Student: What is the glutamate caught between two antibody arginines? The target is the MTTase N-terminal domain of tRNA-2-methylthio-N(6)-dimethylallyladenosine synthase from Thermosynechococcus vestitus.

Target sequence: RRYYITTFGCQMNKADSERMAGILEAMGLELAAEPDEADVLLYNTCTIRDNAEQKLYSYLGRQAKRKHQDPNLTLIVAGCVAQQEGEQLLRRVPEVDLVMGPQYANRLGELLEQVWN

Starting antibody Fv: VH: QVQLQQSGPRLVRPSQTLSLTCAISGDSITRIYREWSWIRQSPSRGLEWLGRTRYGPLSSNKYAVSVESRITVNPDTSRNQFTLQLNSVTPEDTALYYCARHILPPRPGEEPSYWGQGTLVTVSS VL: QSALTQPASVSGSPGQSITISCTGTSSNIGYFNDVHWYQQHPDKAPKVLLYENSKRASGVSSRFSGSKSGNTASLTISGLQAEDQADYHCQSLDSNLYWVFGGGTKLTVL

Modelled complex:
């Protein structure tokens, strides 16, 4: 399987994305060249700017469509927007497989295994 | 197959605490995106959601406003069960009580909810 | 008073189609795509029929269908059969993530 991480926001958010990439690679995944080539897509967002939430939902809308045709796609939303939105995000975009705040970054592997099993 | 087995007393005196237990088989209280709820039903009021607990990144307890000052829903991970405690009961708390599991979000082909068998609890002197 | 309004009773003859309505507000039925419908036979627990407005639970006949328009959800039962005689409940999630139920509808078959 291949992964791709789209990171929105500050330098601290990039550090979390690097940690999560390391976890995915330890699980045997390889980095995809582009999002469309990934089996696991992770959106890491940690900003409350006016259009950051709109951008996230726009990307999720496109990936939700793709997932209807490719059900093997695993869709993950992490970071501060995931923490802020929580259950609301799952209710609005049911195609998302995992929503987790920044405090769960180190548990990505465990949580992803629950999603797949 | 998922099963929810309820237990607890059927008669409770006013001002006491109503305590019910829901034992889970075929699933785990520690799985993410499972909501473990208590719901009651009376002839005059119909179905009434009381509250729920869940595990994982979206962990939280949530209680209906009408009972939030008196209710606690507690998971017991070691026994794979969860409980309802409703304090300071009155005859208006007389109802058929159900525990239930709901999946969040529901997925096609998978059973989105399972309910226990129900426990009729009478609150009377 | 229930947060969602259902007719108290409906009736139909075998083979007919019937529709049960469930009306709420923009802050519950109109807010998410999460209306659920439950069937409850006498002395039994409710059983989910439909979830997310129109999706059938496992093992539920295609005679059961659902839809939502604005603040009103509908359950339609086609080809009515004697075993469909039961209570039917609608349920939604409001914008604050509280569960709300309708008052229930008793369906009588002939």
């Amino acid at each position: 399987r291949r992964y791709y991480i789209t990171t929105f926001g500050c330098q601290m958010n990039k550090a979390d994305s690097e940690r999560m990439a390391g976890i995915l690679e330890a699980m045997g995944l390889e980095l995809a060249a582009e999002p469309d080539e990934a089996d696991v897509l992770l959106y890491n967002t940690c900003t409350i700017r006016d259009n950051a939430e709109q951008k996230l939902y726009s990307y999720l809308g496109r990936q939700a469509k793709r997932k209807h045709q490719d059900p093997n796609l695993t869709l993950i939303v992490a970071g501060c927007v995931a923490q802020q939105e929580g259950e609301q995000l799952l209710r609005r975009v049911p195609e998302v497989d995992l929503v987790m705040g920044p405090q769960y970054a180190n548990r990505l592997g465990e949580l992803l295994e629950q999603v797949w099993n | 197959q998922v099963q929810l087995q309820q237990s607890g007393p059927r008669l409770v005196r006013p001002s006491q605490t109503l305590s019910l237990t829901c034992a889970i088989s075929g699933d785990s209280i520690t799985r993410i995106y499972r909501e473990w709820s208590w719901i009651r039903q009376s002839p005059s009021r119909g179905l009434e959601w009381l509250g729920r607990t869940r595990y994982g990144p979206l962990s939280s307890n949530k209680y209906a406003v009408s009972v939030e000052s008196r209710i606690t829903v507690n998971p017991d991970t070691s026994r794979n069960q969860f409980t309802l405690q409703l304090n300071s009961v009155t005859p208006e708390d007389t109802a058929l009580y159900y525990c239930a599991r709901h999946i969040l979000p529901p997925r096609p082909g998978e059973e989105p909810s399972y309910w226990g068998q129900g426990t009729l609890v009478t609150v009377s002197s | 008073q229930s947060a969602l309004t259902q007719p108290a009773s409906v009736s139909g003859s075998p083979g007919q189609s019937i529709t049960i309505s469930c009306t709420g507000t923009s802050s519950n039925i109109g807010y998410f795509n999460d209306v659920h419908w439950y069937q409850q036979h006498p002395d039994k627990a409710p059983k989910v029929l439909l979830y997310e407005n129109s999706k059938r639970a496992s093992g539920v006949s295609s005679r059961f269908s659902g839809s939502k328009s604005g603040n009103t959800a509908s359950l339609t039962i086609s080809g009515l059969q004697a075993e469909d005689q039961a209570d039917y409940h609608c349920q939604s999630l409001d914008s604050n993530l509280y569960w709300v139920f309708g008052g229930g509808t008793k369906l009588t078959v002939l």

Tutor: That is E87, in a helical stretch with Q88, L90 and R91. Target residues have no prefix, while H: and L: mark the binder's heavy and light chains, each numbered sequentially. All structures and binding changes here are computed, not measured.

Student: H:L58 rests against G86 and L90. Would H:L58V disrupt binding?

Tutor: Yes, predicted binding falls sharply, and no reliable pose emerges. Valine is shorter and branches nearer the backbone, so it may fail to fill leucine's space. The starting design remains our template, the best so far.

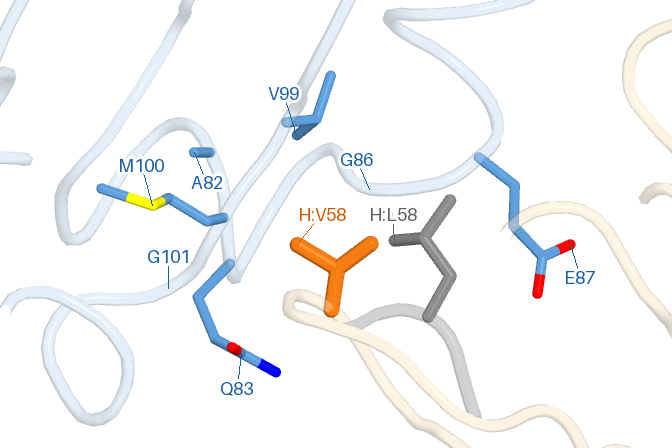
H:L58V near G86, E87 and V99, with the old side chain gray, the new one orange and target residues blue. Only one of the repeated predictions is pictured each time, with dashes for its possible hydrogen bonds; the text goes by what most predictions agree on, which may be fewer bonds.

Student: H:I32 contacts Q114, H:Y33 touches L90, L98 and the V99 backbone, and H:R54 pairs with E87. Where does H:I32H/H:Y33N/H:R54Y stand against the template?

Tutor: Far behind in the prediction, with no trustworthy pose. Losing both aromatic packing and a salt bridge could explain it, but the effects cannot be separated.

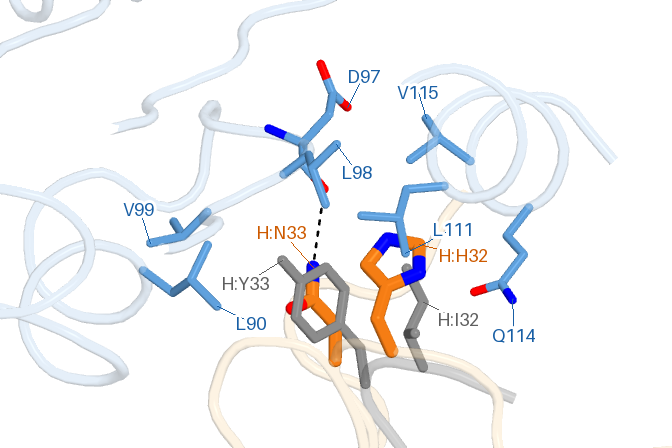
H:I32H/H:Y33N near L90, L98, V99 and Q114.

Student: L:E52 has no steady target contact. Does L:E52T strengthen the hold?

Tutor: No, predicted binding stays roughly where it is. Threonine makes no lasting contact either, and shifts elsewhere apparently balance out.

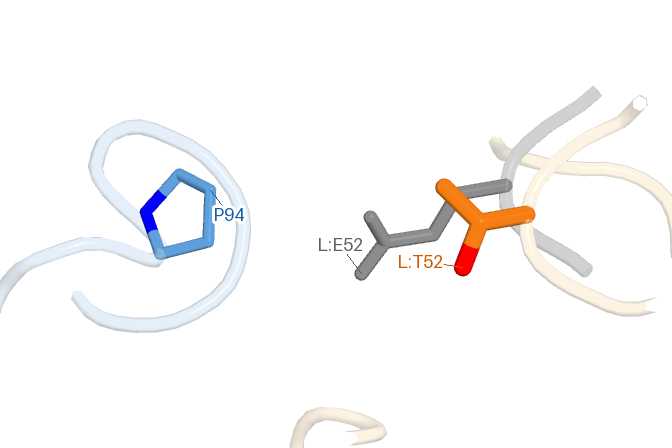
L:E52T with target P94.

Student: H:P57 sits against M100, Y104 and L111, L:Y31 grazes Q88 and R92, and L:L93 touches R91. Does H:P57Y/L:Y31D/L:L93W favor or disfavor binding?

Tutor: It strongly disfavors modelled binding and leaves the pose uncertain. Two bulky rings may crowd places where smaller side chains fit.

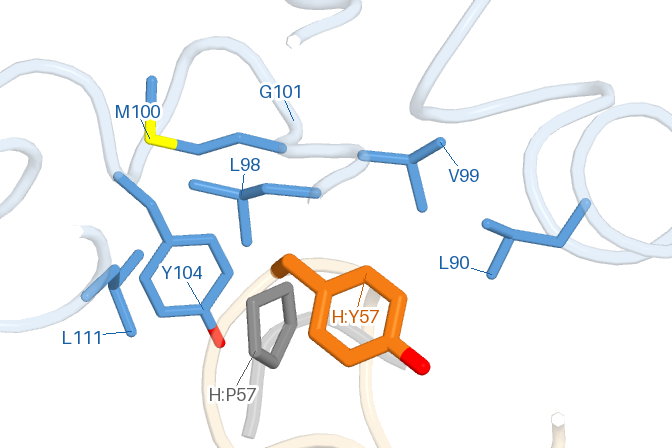
H:P57Y near M100, Y104 and L111.

Student: H:P105, in CDR-H3, lies against L90 and P94. Would H:P105L disrupt binding?

Tutor: No, it enhances predicted binding and becomes the template. Leucine keeps both partners, and its flexible side chain may suit this nonpolar patch better. Elsewhere, H:Y33 gains a hydrogen bond to the D97 backbone but leaves L98.

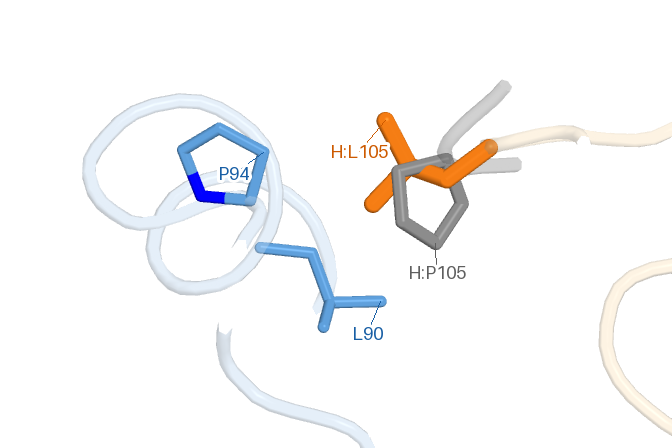
H:P105L beside L90 and P94.

Student: H:R31 hydrogen-bonds to the N117 backbone, while L:D34 has no steady partner. Where does H:R31N/L:D34E stand?

Tutor: Behind the template, as computed. L:E34 forms a salt bridge with R91, but H:N31 only brushes Q114, and H:Y33 loses L90 and its bond to V99. Those losses may outweigh the new bridge.

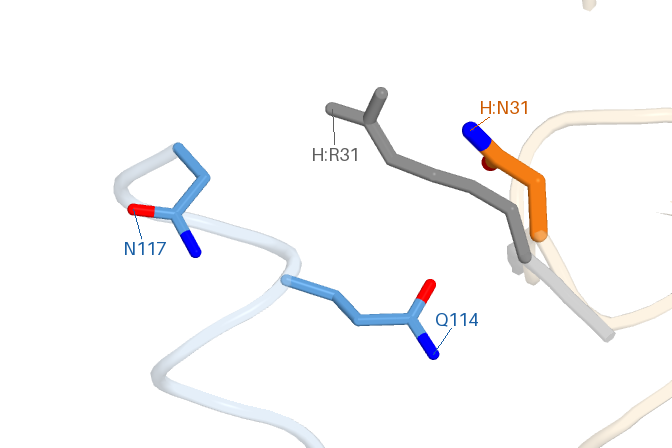
H:R31N near Q114 and N117.

Student: Does L:D34E alone, replacing that unengaged aspartate, strengthen the hold?

Tutor: No, expected binding hardly moves, so the template stays. The longer acid reaches R91, while H:L105 loses P94. This suggests H:R31N contributes to the previous setback, at least in that combination.

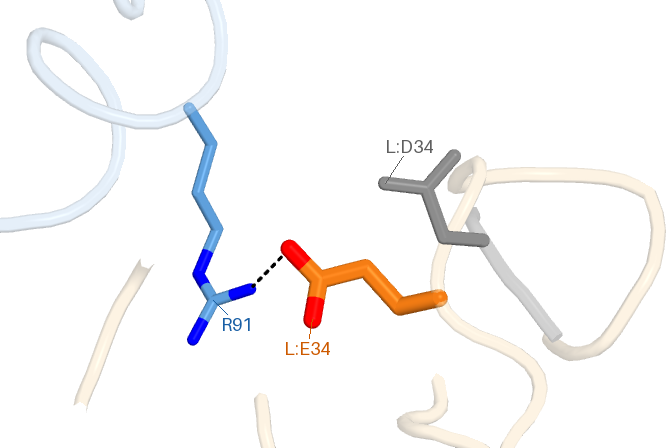
L:D34E beside R91.

Student: H:P57 touches M100, Y104 and L111, H:L58 now meets G86 and E87, and L:L97 meets E87 and Q88. Is H:P57R/H:L58N/L:L97H favorable or unfavorable?

Tutor: Very unfavorable for predicted binding, with no dependable placement. Making these nonpolar side chains polar or charged probably spoils their packing.

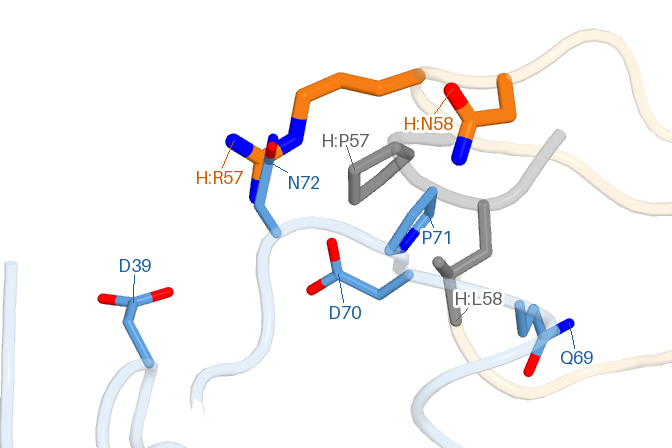
H:P57R/H:L58N near D39, Q69 and D70, with the old binder laid onto the new pose.

Student: H:R34 makes no consistent target contact. Would H:R34Y disrupt binding?

Tutor: Yes, modelled binding weakens. Tyrosine finds no partner either, and among other shifts the H:G56 backbone loses its hydrogen bond to Y104. The effect may be indirect, through loop shape.

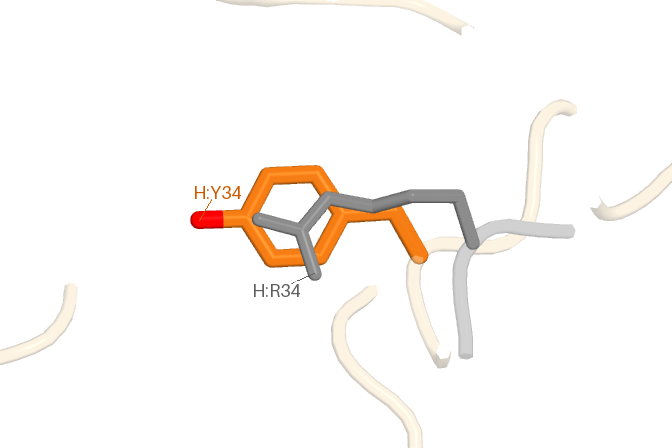
H:R34Y, with no target residue close enough to draw.

Student: H:Y33 contacts L90 and the D97 and V99 backbones, H:P57 meets M100, Y104 and L111, and L:L93 touches R91. How does H:Y33R/H:P57F/L:L93D compare with the template?

Tutor: It is predicted to fall far behind, without a credible pose. An acid near R91 sounds complementary, but burying new charges is costly, and phenylalanine may not fit proline's place.

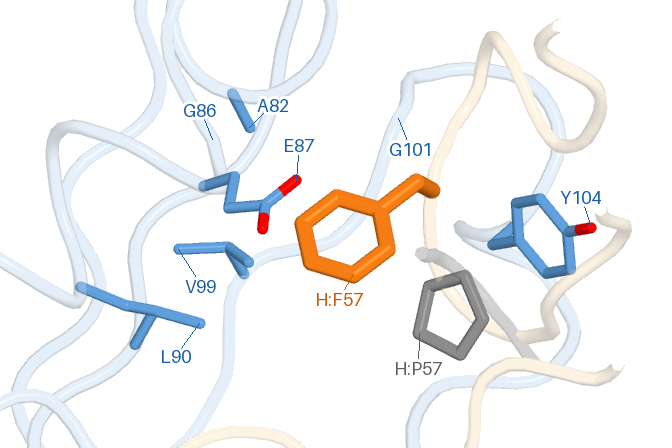
H:P57F near L90, V99 and Y104.

Student: Neither H:I103 nor L:N53 steadily touches the target. Does H:I103R/L:N53V strengthen the hold?

Tutor: Yes, predicted binding strengthens, and both substitutions join the template. Neither new residue engages the target, but R91 gains a salt bridge from H:E35 and packing from H:L104, which leaves E87. The loops may settle differently, though neither substitution can take sole credit.

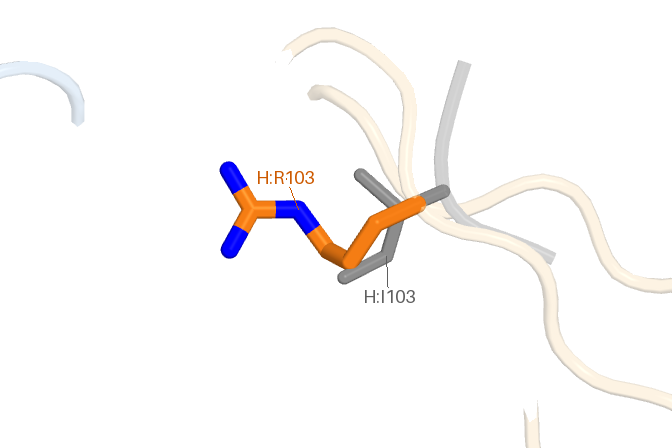
H:I103R, with no target residue within drawing range.

Student: H:R31 bonds to the N117 backbone, and H:Y55 skims target R107. Does H:R31N/H:Y55F favor or disfavor binding?

Tutor: Neither, by the prediction, so it is not kept. H:N31 just grazes Q114, and H:F55 has no stable contact. The N117 bond seems dispensable here.

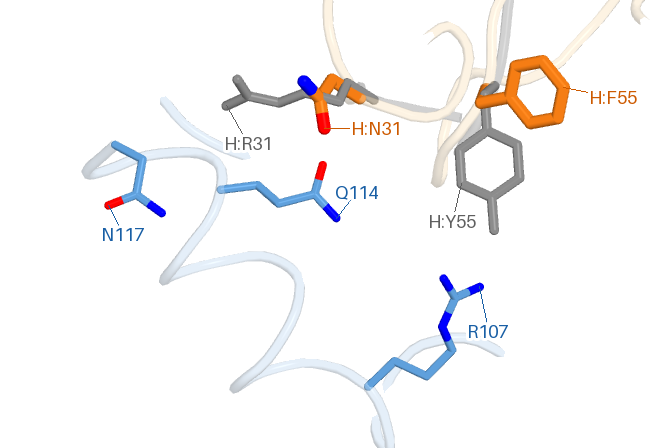
H:R31N/H:Y55F with target R107, Q114 and N117.

Student: H:R34 and H:H102 both lack steady target partners. Would H:R34Y/H:H102F disrupt binding?

Tutor: Yes, computed binding drops. Neither new ring engages the target, and hydrogen bonds to the N117 and D97 backbones disappear despite gains elsewhere. That resembles the apparently indirect cost of H:R34Y alone.

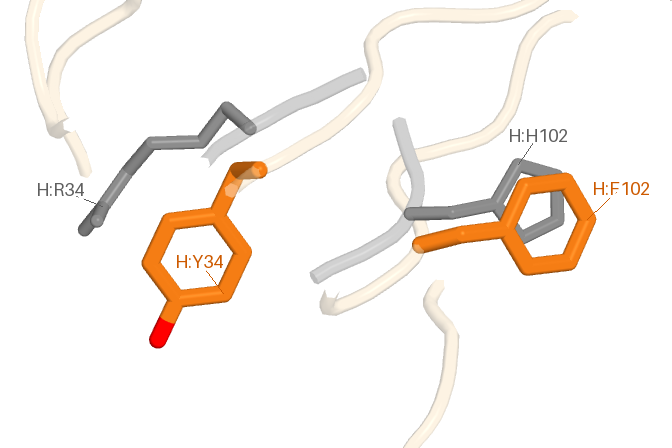
H:R34Y/H:H102F, with no target residue near enough to show.

Student: H:L58 lies against G86, E87 and V99, and L:L93 against R91. Where does H:L58R/L:L93E stand?

Tutor: Far behind in predicted binding, with the pose unresolved. Pairing the new charges with E87 and R91 looks plausible, but leucine packing probably matters more at one or both positions.

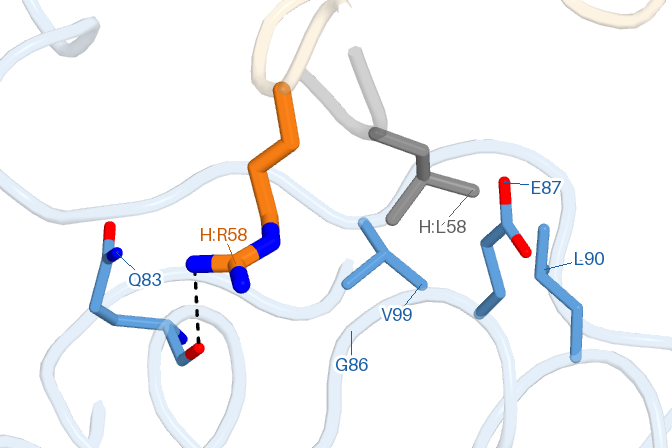
H:L58R near G86, E87 and V99.

Student: H:Y33 touches L90 and D97, bonding to the latter's backbone, and L:L97 meets E87 and Q88. Does H:Y33M/L:L97S strengthen the hold?

Tutor: No, modelled binding is about the same, and the template stands. Methionine keeps L90, and serine hydrogen-bonds to E87. The H:E35 and H:R52 salt bridges go, while H:R107 gains one with D97, perhaps in partial compensation.

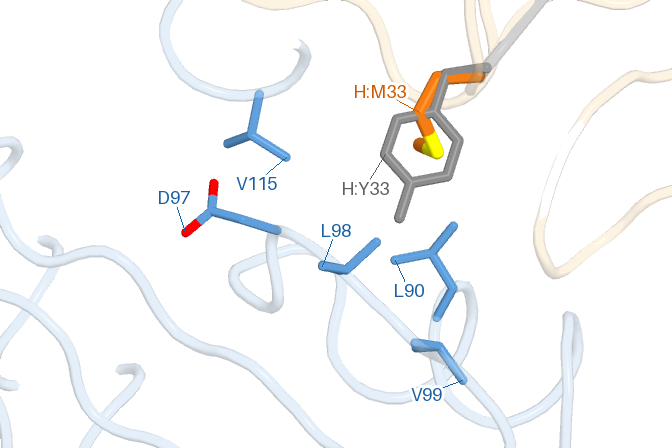
H:Y33M near L90 and D97.

Student: H:Y55 skims target R107, H:S60 has no steady contact, and L:D34 by now packs against R91 and forms a salt bridge with it. Does H:Y55F/H:S60D/L:D34E favor or disfavor binding?

Tutor: It favors predicted binding, and this candidate becomes the template. L:E34 keeps the same R91 interactions, and the other two make no lasting contact, so the contacts do not explain the gain. Only H:S60D is new to us, but no candidate isolates it.

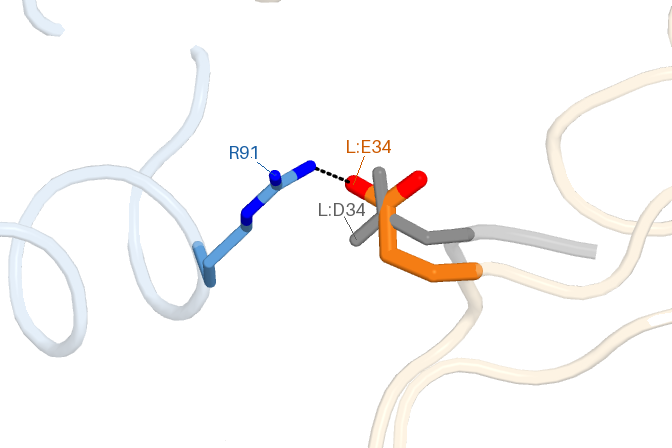
L:D34E next to R91.

Student: H:Y33 contacts L90 and D97, H:R54 bridges to E87 while near the like-charged R91, and L:Y98 has no steady partner. Would H:Y33K/H:R54G/L:Y98K disrupt binding?

Tutor: Yes, binding is expected to weaken. H:K33 keeps the D97 backbone bond but not the packing, while H:G54 and L:K98 hold nothing on the target. Losing the arginine's grip on E87 is a plausible cause.

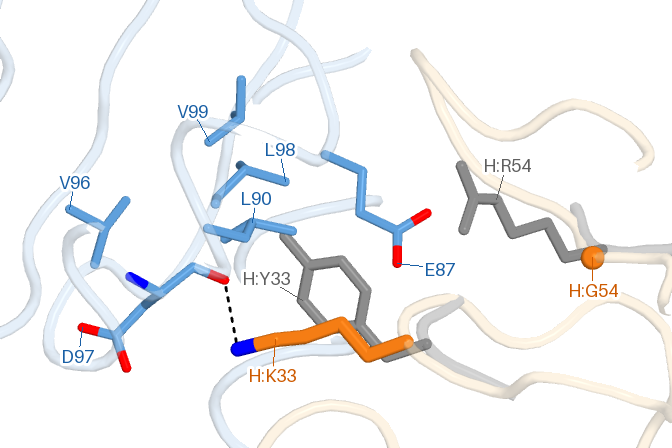
H:Y33K/H:R54G near E87, L90 and D97.

Student: With H:R31 bonded to N117, H:Y33 on L90 and D97, and L:Y98 unengaged, where does H:R31N/H:Y33K/L:Y98K stand?

Tutor: Level with the template in the prediction, so it is not adopted. H:K33 touches V115 and bonds to the V115 and N117 backbones, while H:N31 and L:K98 lack steady contacts. This candidate retains H:R54, which supports blaming its loss for the previous drop, without proving it.

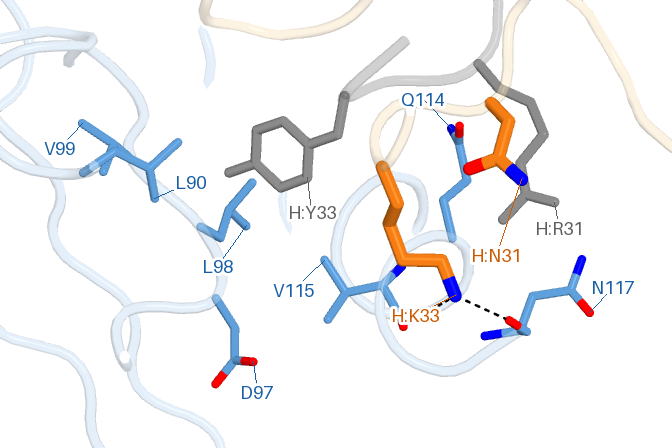
H:R31N/H:Y33K near D97, V115 and N117.

Student: Does H:Y33K/H:R34Y/L:Y98K strengthen the hold? Of the old residues, only H:Y33 has steady partners, L90 and D97.

Tutor: No, predicted binding stays about level, and the template is unchanged. H:K33 hydrogen-bonds to N117, and the other two remain unengaged. H:R34Y carries no evident penalty here, so its cost seems to depend on context.

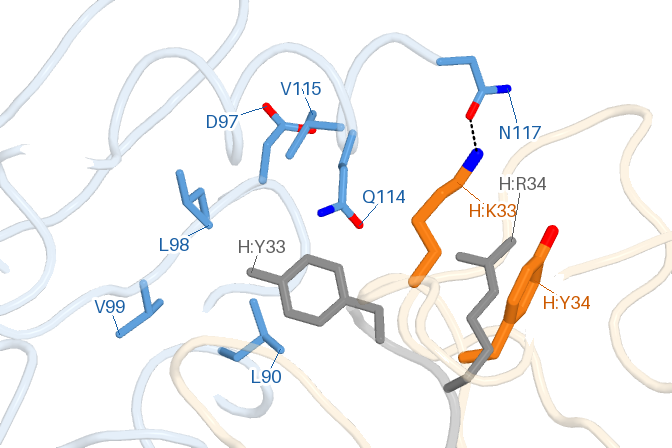
H:Y33K/H:R34Y near L90, D97 and N117.

Student: Which design is best overall?

Tutor: The one carrying H:Y55F/H:S60D/H:I103R/H:P105L/L:D34E/L:N53V. It is predicted to bind far better than the start, with a confidently modelled interface.

Its sequence is: VH: QVQLQQSGPRLVRPSQTLSLTCAISGDSITRIYREWSWIRQSPSRGLEWLGRTRFGPLSDNKYAVSVESRITVNPDTSRNQFTLQLNSVTPEDTALYYCARHRLLPRPGEEPSYWGQGTLVTVSS VL: QSALTQPASVSGSPGQSITISCTGTSSNIGYFNEVHWYQQHPDKAPKVLLYEVSKRASGVSSRFSGSKSGNTASLTISGLQAEDQADYHCQSLDSNLYWVFGGGTKLTVL

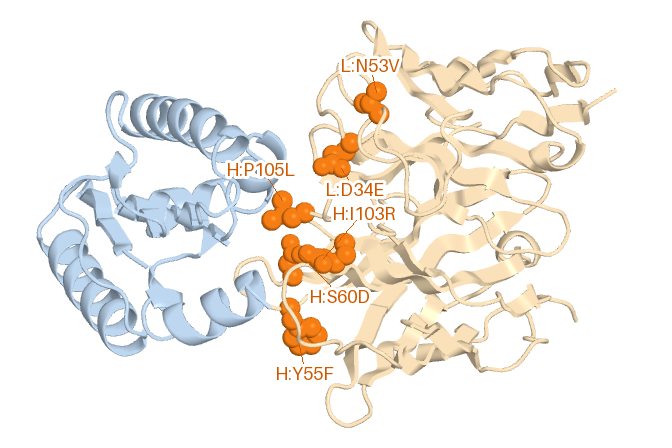
The final complex, with the target pale blue, the binder pale orange and side chains that differ from the start as orange spheres.

Student: What does this target want from a binder?

Tutor: The predictions favor complementary charges around a close-fitting nonpolar center. Arginines at H:52 and H:54 pair with E87, while glutamates at H:35 and L:34 pair with R91, which also rests against H:L104, L:F32 and L:L93. Compact H:P57 fits against M100, Y104 and L111, and H:L58 against G86, E87 and V99. Over L90 and P94, leucine is preferred to proline at H:105.

The edges look more tolerant. Tyrosine at H:33 offers packing and a hydrogen bond to the target's backbone, yet methionine or lysine passes in some combinations, as does serine at L:97. Loop positions without target contacts also deserve attention, since they feature in both gains and losses.

The predictions argue against shortening H:L58 to valine. On evidence from combined substitutions only, they also discourage removing H:R54 or putting bulky rings or charges at H:57 and L:93, or polar side chains at H:58, even when an opposite charge lies nearby.